# Mutating a minibinder against a putative nickel-responsive regulator

The target was a putative nickel-responsive regulator: MQHDSELSRIGISLPKNLLDKFDGIIGARGYSSRSEGIRDAIRSYITYYQWMSDVKGERQGVITMVYDHDQRGLLQTITDIQHEYIKTIQASMHAHLSHDQCLEVILLRGDGTELKKIAERLMSQKGVESVKLTTIPLGNEEEVD

The starting minibinder was: RTRLENLMELAALVFATVVQYVEPDQAFEIFSDLAEVFLGDDKELLEKIIEYLEELRERFKRIRAEEERRQ

Folding the sequences together gives this model.
């Protein structure tokens, strides 16, 4: 049975700075077209999201995020989110990268679905440039009681 | 997998991510501080993780030095 996908056309609007950076990368990497580069970027995102969806059970994780600390209200919002998940967040470290850019490294432990929700919520905030969640499973610590 | 092996894997992955934004010396400082907070009660494990973080720091310093030489 044939299951080959058919091509679909879409139009998208992107910030010029983002598109220029993307075009530079795909040119340097030898892609034959913008469409080819975009297809690979979408495939990579889907693979990453599917991997995140399979993150189940108790996990140890680290969120790395980069953000504009001059974005109005963002620092308070990040603080409020961390307080909301205080039982899951174990520690965080803050570093100034430049005049207006900060790195936050957050150590957390909990159910993988919960860790994913925290990362997604941080990523959705205006002024947040990057969020990456890295997890490993906690070993077999279950004891029979 | 042992707890040490899991923590080493996590350290390597996150260290590689963080050095995209900071120098290896600063990344070492950040993760050493986090390790002290997280692992302070297990001095043997902490020592092994700090030693590994030092190895990671030196590895990324060598990578950057090589990249600079090839310019």
């Amino acid at each position: 049975m044939q299951h080959d996908s058919e091509l679909s056309r879409i139009g998208i609007s992107l910030p010029k700075n983002l598109l220029d950076k993307f075009d530079g990368i795909i040119g340097a990497r030898g892609y034959s077209s913008r469409s080819e580069g975009i297809r690979d970027a979408i495939r990579s995102y889907i693979t990453y999201y599917q991997w995140m969806s399979d993150v189940k059970g108790e996990r140890q994780g680290v969120i790395t995020m980069v953000y504009d600390h001059d974005q109005r209200g963002l620092l308070q919002t990040i603080t409020d989110i961390q307080h909301e998940y205080i039982k899951t967040i174990q520690a965080s470290m803050h570093a100034h990268l430049s005049h207006d850019q900060c790195l936050e490294v957050i150590l957390l432990r909990g159910d993988g679905t919960e860790l994913k929700k925290i990362a997604e919520r941080l990523m959705s905030q205006k002024g947040v440039e990057s969020v990456k969640l890295t997890t490993i499973p906690l070993g077999n610590e279950e004891e029979v009681d | 997998r042992t707890r040490l092996e899991n923590l080493m894997e996590l350290a390597a992955l996150v260290f590689a991510t963080v050095v995209q934004y900071v120098e290896p010396d600063q990344a070492f400082e950040i993760f050493s501080d986090l390790a002290e907070v997280f692992l302070g009660d297990d001095k043997e494990l902490l020592e092994k993780i700090i030693e590994y973080l030092e190895e990671l720091r030196e590895r990324f310093k060598r990578i950057r030095a090589e990249e600079e030489r090839r310019q």

Every structure and change in binding described here was predicted by computation, not measured.

## Candidate 1: Leu10Ile and Leu13Ser

In the binder's first helix, Leu10 rested against target Val62, Thr134 and Ile136, and Leu13 against Thr134. Carrying Leu10Ile and Leu13Ser, the modelled complex appeared less stable than that of the parent sequence, meaning the best design so far. No reliable pose emerged. Isoleucine branches near the backbone and serine is short, so either may have spoiled the packing.

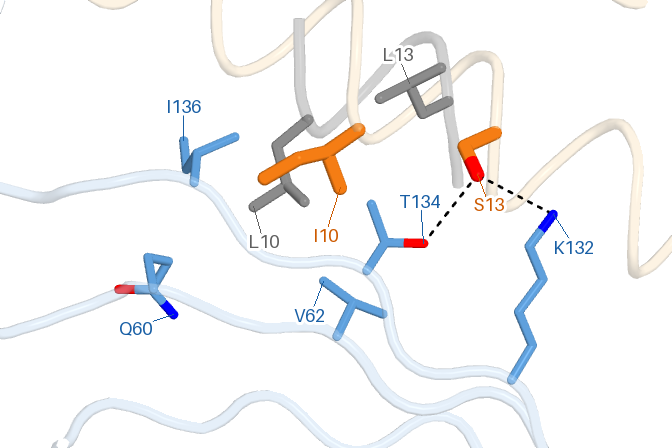
Leu10Ile and Leu13Ser near target Val62, Thr134 and Ile136, with old side chains gray, new ones orange and target residues blue. Throughout, dashed lines are the polar contacts of just the one model drawn; a bond that most other predictions lack is treated as absent in the text.

## Candidate 2: Asn6Ile and Leu13Thr

On the same helix, Asn6 touched target Ile136, while Leu13 met target Thr134. With Asn6Ile and Leu13Thr applied, predicted binding was reduced, and the binder's placement became uncertain. Both replacements are beta-branched, forking at the first side-chain carbon, which may have strained the helix.

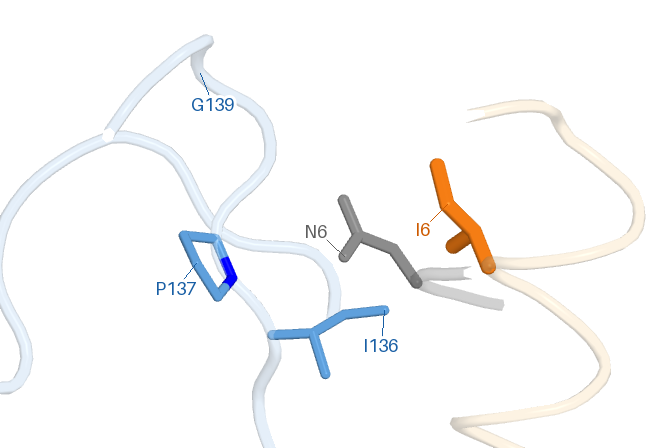
Asn6Ile near target Ile136 and Pro137.

## Candidate 3: Leu34Tyr and Phe38Asp

In the binder's second helix, Leu34 contacted target Met93 and Val105, and Phe38 covered target Gln60, Gln90 and Leu107. Our model estimated that Leu34Tyr with Phe38Asp diminished binding. It gave no trustworthy structure, but a bulky tyrosine or a charged aspartate could have suited this largely nonpolar patch poorly.

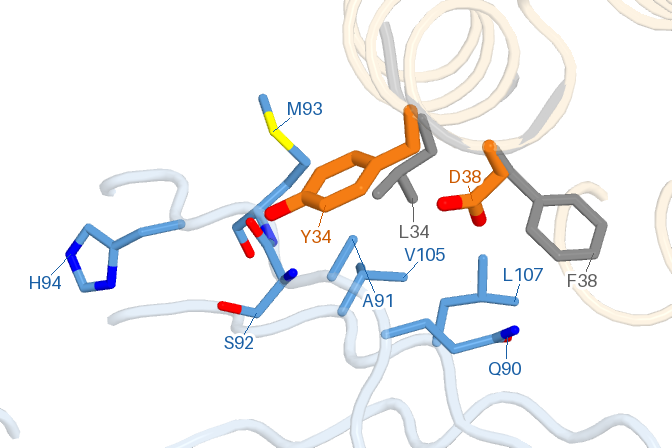
Leu34Tyr and Phe38Asp overlaid on the parent's pose, near target Met93, Val105 and Leu107.

## Candidate 4: Leu7Asp and Val37Ser

Leu7, on the first helix, only grazed target Ile136, as Val37, on the second, did target Ala91. The affinity of the variant with Leu7Asp and Val37Ser was estimated to be lower than the parent's. Its contacts could not be assigned. Both mutations removed nonpolar surface and introduced poorer helix formers, either of which might have mattered.

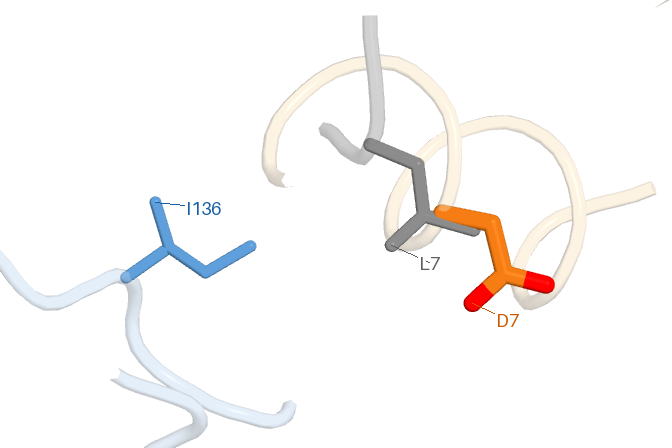
Leu7Asp beside target Ile136.

## Candidate 5: Leu7Tyr and Asp33Lys

Binder Leu7 scarcely reached target Ile136, and Asp33, on the second helix, lay against target Met93. Carrying Leu7Tyr and Asp33Lys, the modelled complex appeared far more stable, and this became the parent sequence.

Tyr7 packed against target Gln60 and Ile136, and Lys33 kept the Met93 contact. Binder Leu34 gained target Leu107, while binder Thr17 lost its hydrogen bond to target Lys132. The ring probably filled space that leucine could not, and lysine's long hydrocarbon stem may have suited methionine, but neither mutation was tested alone.

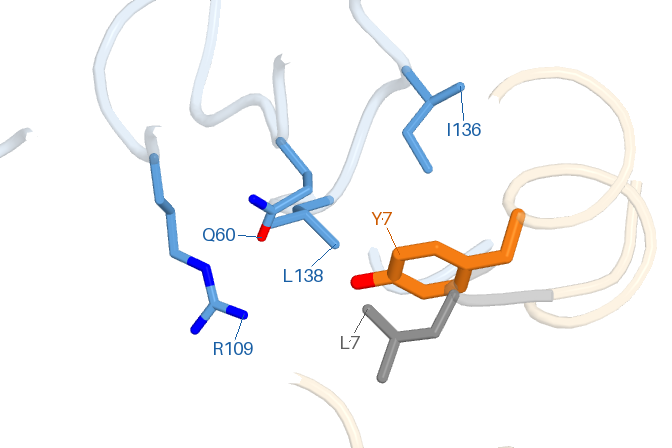
Leu7Tyr near target Gln60, Ile136 and Leu138.

## Candidate 6: Leu10Tyr

Binder Leu10 sat among target Val62, Thr134 and Ile136. With Leu10Tyr applied, predicted binding was greatly reduced, and no dependable pose remained. Unlike position 7, this site was already well packed and probably had no room for a ring.

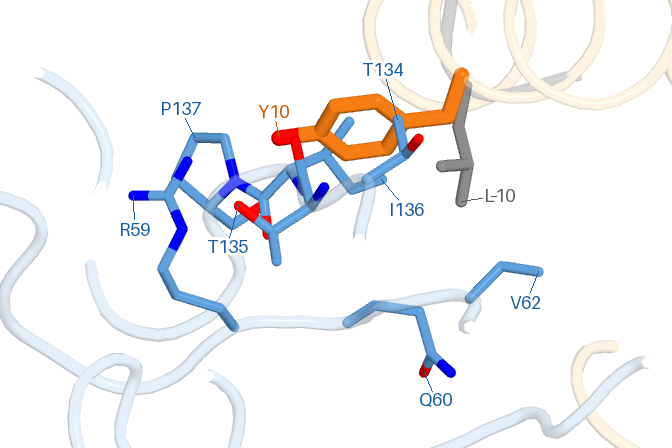
Leu10Tyr overlaid on the parent's pose, near target Val62, Thr134 and Ile136.

## Candidate 7: Leu13Glu

Binder Leu13 leaned on target Thr134. Our model estimated that Leu13Glu boosted binding, and the mutation was carried forward. Glu13 kept the same partner, so contacts alone did not explain the gain. Glutamate is longer and more comfortable in a helix than serine or threonine, and its charge may have complemented nearby target Lys132.

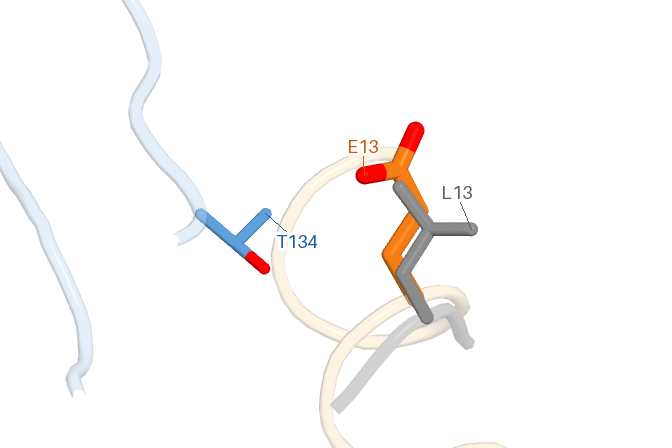
Leu13Glu beside target Thr134.

## Candidate 8: Asn6Val

Binder Asn6 now touched target Ile136 and Pro137. The Asn6Val variant's affinity was estimated to be far lower than the parent's. Val6 held Ile136 but lost Pro137, although binder Leu34 gained target Ala91. Valine's short, beta-branched shape may have fitted both the helix and this surface badly.

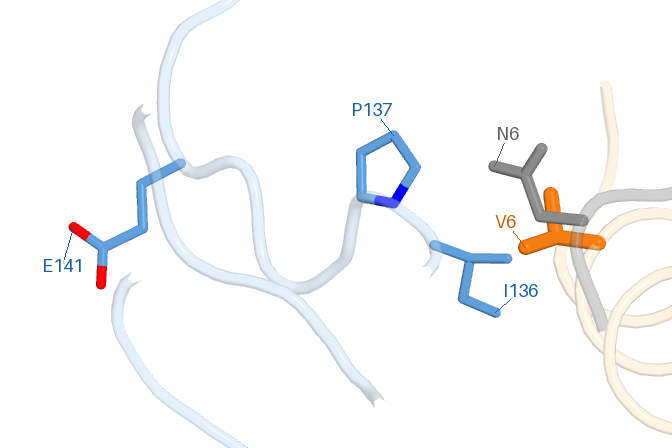
Asn6Val near target Ile136 and Pro137.

## Candidate 9: Asn6Val and Val37His

In the parent sequence, Asn6 met target Ile136 and Pro137, and Val37 had settled against target Ala91 and Leu107. Carrying Asn6Val and Val37His, the modelled complex appeared much less stable.

Val6 touched target Gln60, Ile136 and Leu138 but again missed Pro137, while His37 only brushed Ala91. Despite some new contacts elsewhere, binder Tyr7, Phe31 and Phe38 lost target Ile136, Val105 and Gln60, respectively, suggesting a shifted fit. Since valine alone had been very costly, histidine's share was unclear.

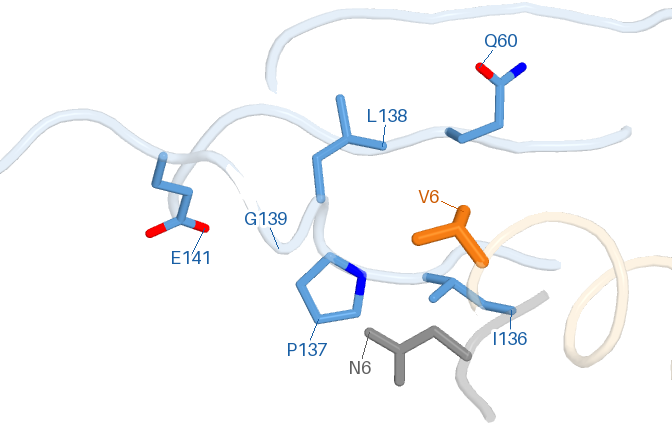
Asn6Val near target Gln60, Ile136, Pro137 and Leu138.

## Candidate 10: Asn6Phe

This mutation placed a ring where binder Asn6 contacted target Ile136 and Pro137. With Asn6Phe applied, predicted binding was roughly maintained, and the parent sequence stayed. Phe6 kept both partners, suggesting that the site had room for bulk without rewarding it.

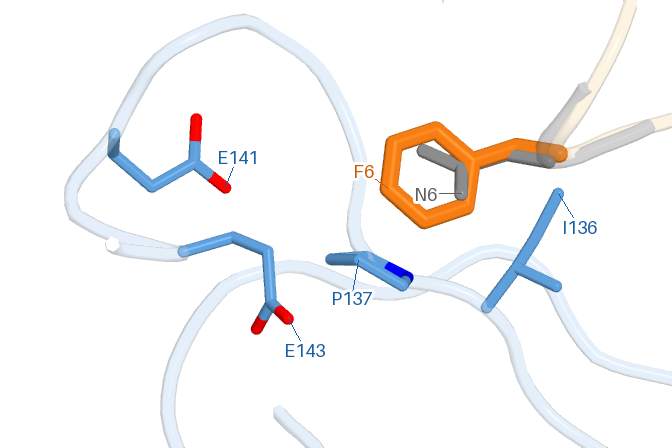
Asn6Phe near target Ile136 and Pro137.

## Candidate 11: Val14Leu

Val14, on the binder's first helix, nestled against target Val62 and Thr134. Our model estimated that Val14Leu sharply diminished binding. The binder could not be placed with confidence. In a snug site, even one extra carbon may have pushed the helix away from the target's strands.

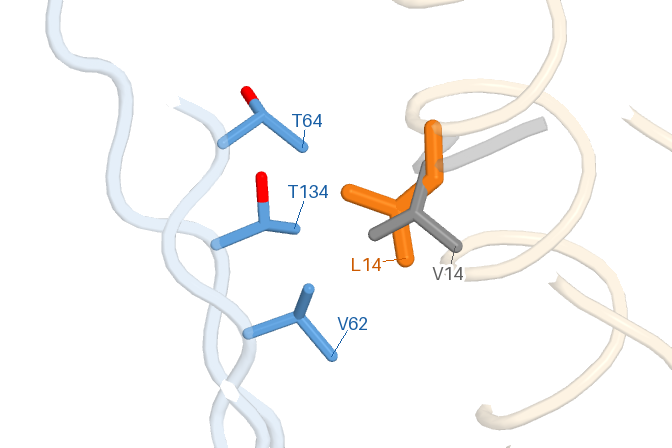
Val14Leu near target Val62, Thr64 and Thr134.

## Candidate 12: Thr2Lys and Asn6His

Thr2, in the binder's opening loop, had no lasting target contact, while Asn6 lay on target Ile136 and Pro137. The affinity of the variant with Thr2Lys and Asn6His was estimated to be lower than the parent's. Lys2 stayed free and His6 kept both partners, leaving the decline unexplained.

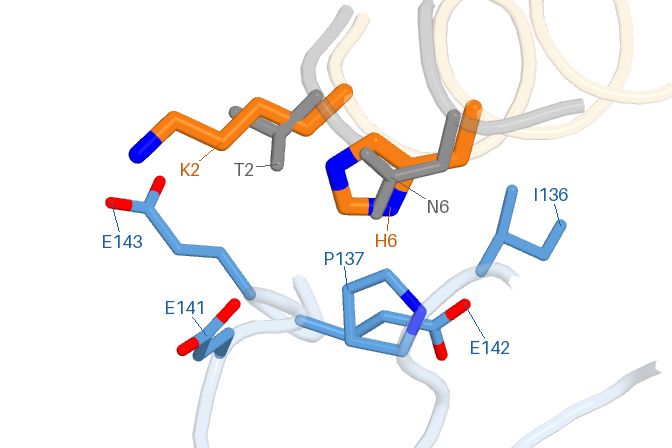
Asn6His and Thr2Lys, shown with target Ile136, Pro137 and Glu141.

## Candidate 13: Asn6Leu and Phe38Ala

Binder Asn6 contacted target Ile136 and Pro137, and binder Phe38 contacted target Gln60 and Leu107. Carrying Asn6Leu and Phe38Ala, the modelled complex appeared more stable, and both mutations joined the parent sequence.

Leu6 retained both partners, while Ala38 kept only Leu107. Binder Tyr7 gained a hydrogen bond to target Gln60 and packing against target Leu138, and binder Glu13 formed a salt bridge with target Lys132. Leucine may have steadied the helix, and removing the phenyl ring may have freed Gln60 for Tyr7, but their contributions could not be separated.

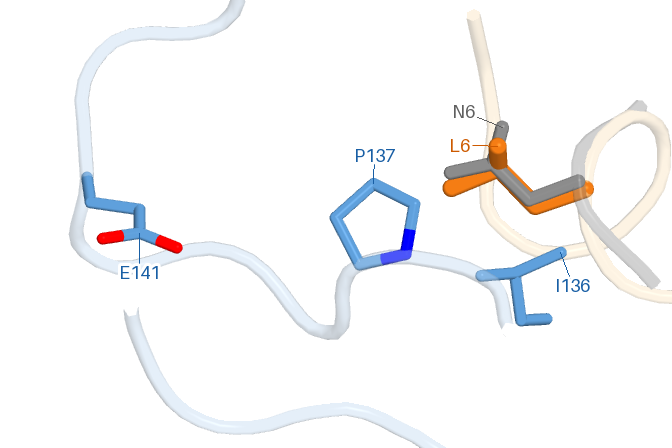
Asn6Leu near target Ile136 and Pro137.

## Candidate 14: Arg1Lys and Phe31Tyr

Arg1, at the binder's tip, skimmed target Pro137, and Phe31, on the second helix, pressed on target Val105. With Arg1Lys and Phe31Tyr applied, predicted binding was about the same, and neither was kept. Lys1 had no steady partner, and Tyr31 traded Val105 for a glancing contact with target Val62. New packing of binder Tyr21 and Leu34 against target Leu103 and Ser92, respectively, perhaps compensated.

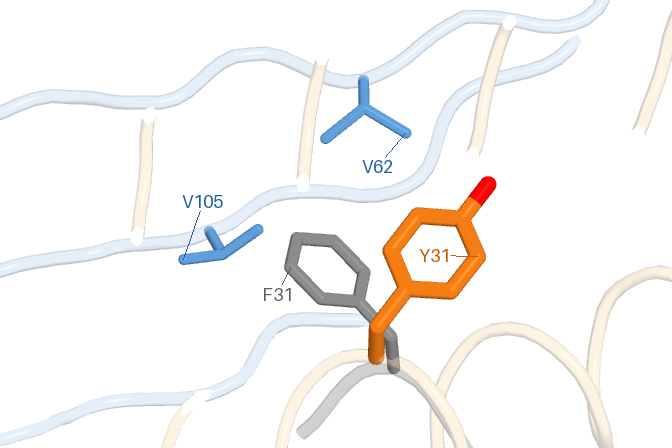
Phe31Tyr near target Val62 and Val105.

## Candidate 15: Gln26Ser

Gln26, on the binder's second helix, made only faint contact with target Ala95. Our model estimated that Gln26Ser left binding essentially unchanged, so the parent sequence stood. Ser26 made no persistent contact, suggesting that the original one had contributed little.

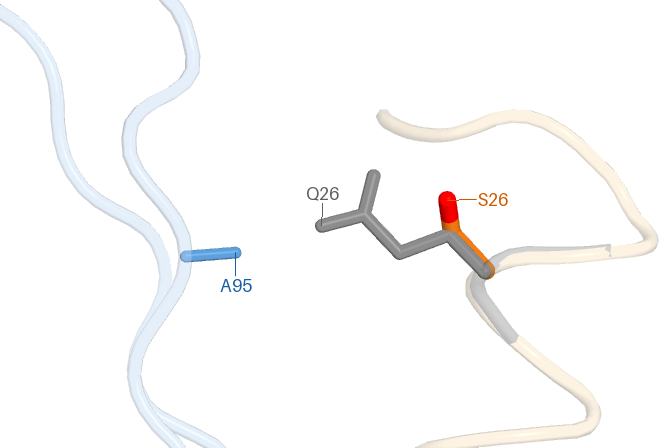
Gln26Ser near target Ala95.

## Candidate 16: Phe31Ala and Leu34Arg

Binder Phe31 and Leu34 shared target Val105, and Leu34 also reached target Ala91 and Met93. The affinity of the variant with Phe31Ala and Leu34Arg was estimated to be far below the parent's. No credible pose was found. Alanine may have left a cavity, and arginine may have forced a charge onto a nonpolar surface.

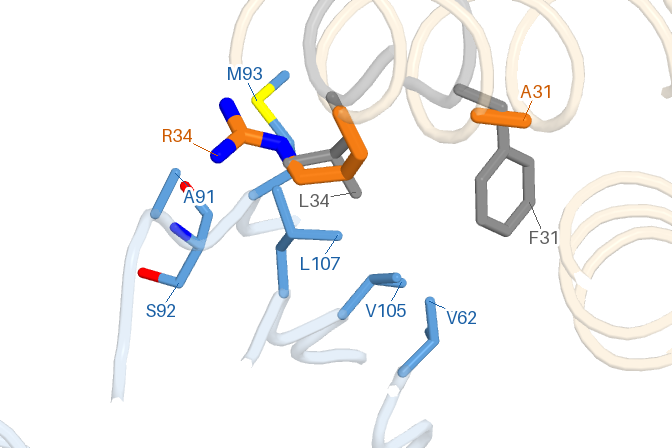
Phe31Ala and Leu34Arg overlaid on the parent's pose, near target Ala91, Met93 and Val105.

## What this target wants from a binder

The best design was candidate 13: RTRLELYMELAAEVFATVVQYVEPDQAFEIFSKLAEVALGDDKELLEKIIEYLEELRERFKRIRAEEERRQ

It carried Asn6Leu, Leu7Tyr, Leu13Glu, Asp33Lys and Phe38Ala, and was predicted to bind far better than the starting minibinder.

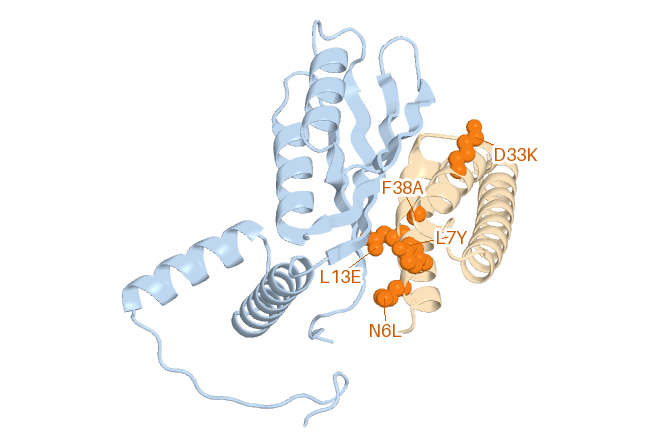
The final complex, with the target pale blue, the binder pale orange and side chains that differ from the start as orange spheres.

The predictions favored closely fitted nonpolar side chains against the target's strands. On the binder's first helix, these were Leu10 and Val14, over target Val62 and Thr134. On the second, Ile30, Phe31, Leu34 and Val37 covered the patch formed by target Ala91, Met93, Val105 and Leu107. Binder Thr17 and Tyr21 also made contacts but were never varied.

Around this core, the predictions favored glutamate at binder position 13, near target Lys132. They also favored two pairs whose members were not tested singly: tyrosine at 7, reaching target Gln60 and Ile136, with lysine at 33; and leucine at 6, against target Ile136 and Pro137, with a small alanine at 38.

They argued most directly against larger side chains at binder positions 10 and 14 and against valine at 6. Less certainly, because the mutations came in pairs, they disfavored serine or threonine at 13, aspartate at 7 or 38, alanine at 31, bulk or charge at 34, and polar residues at 37.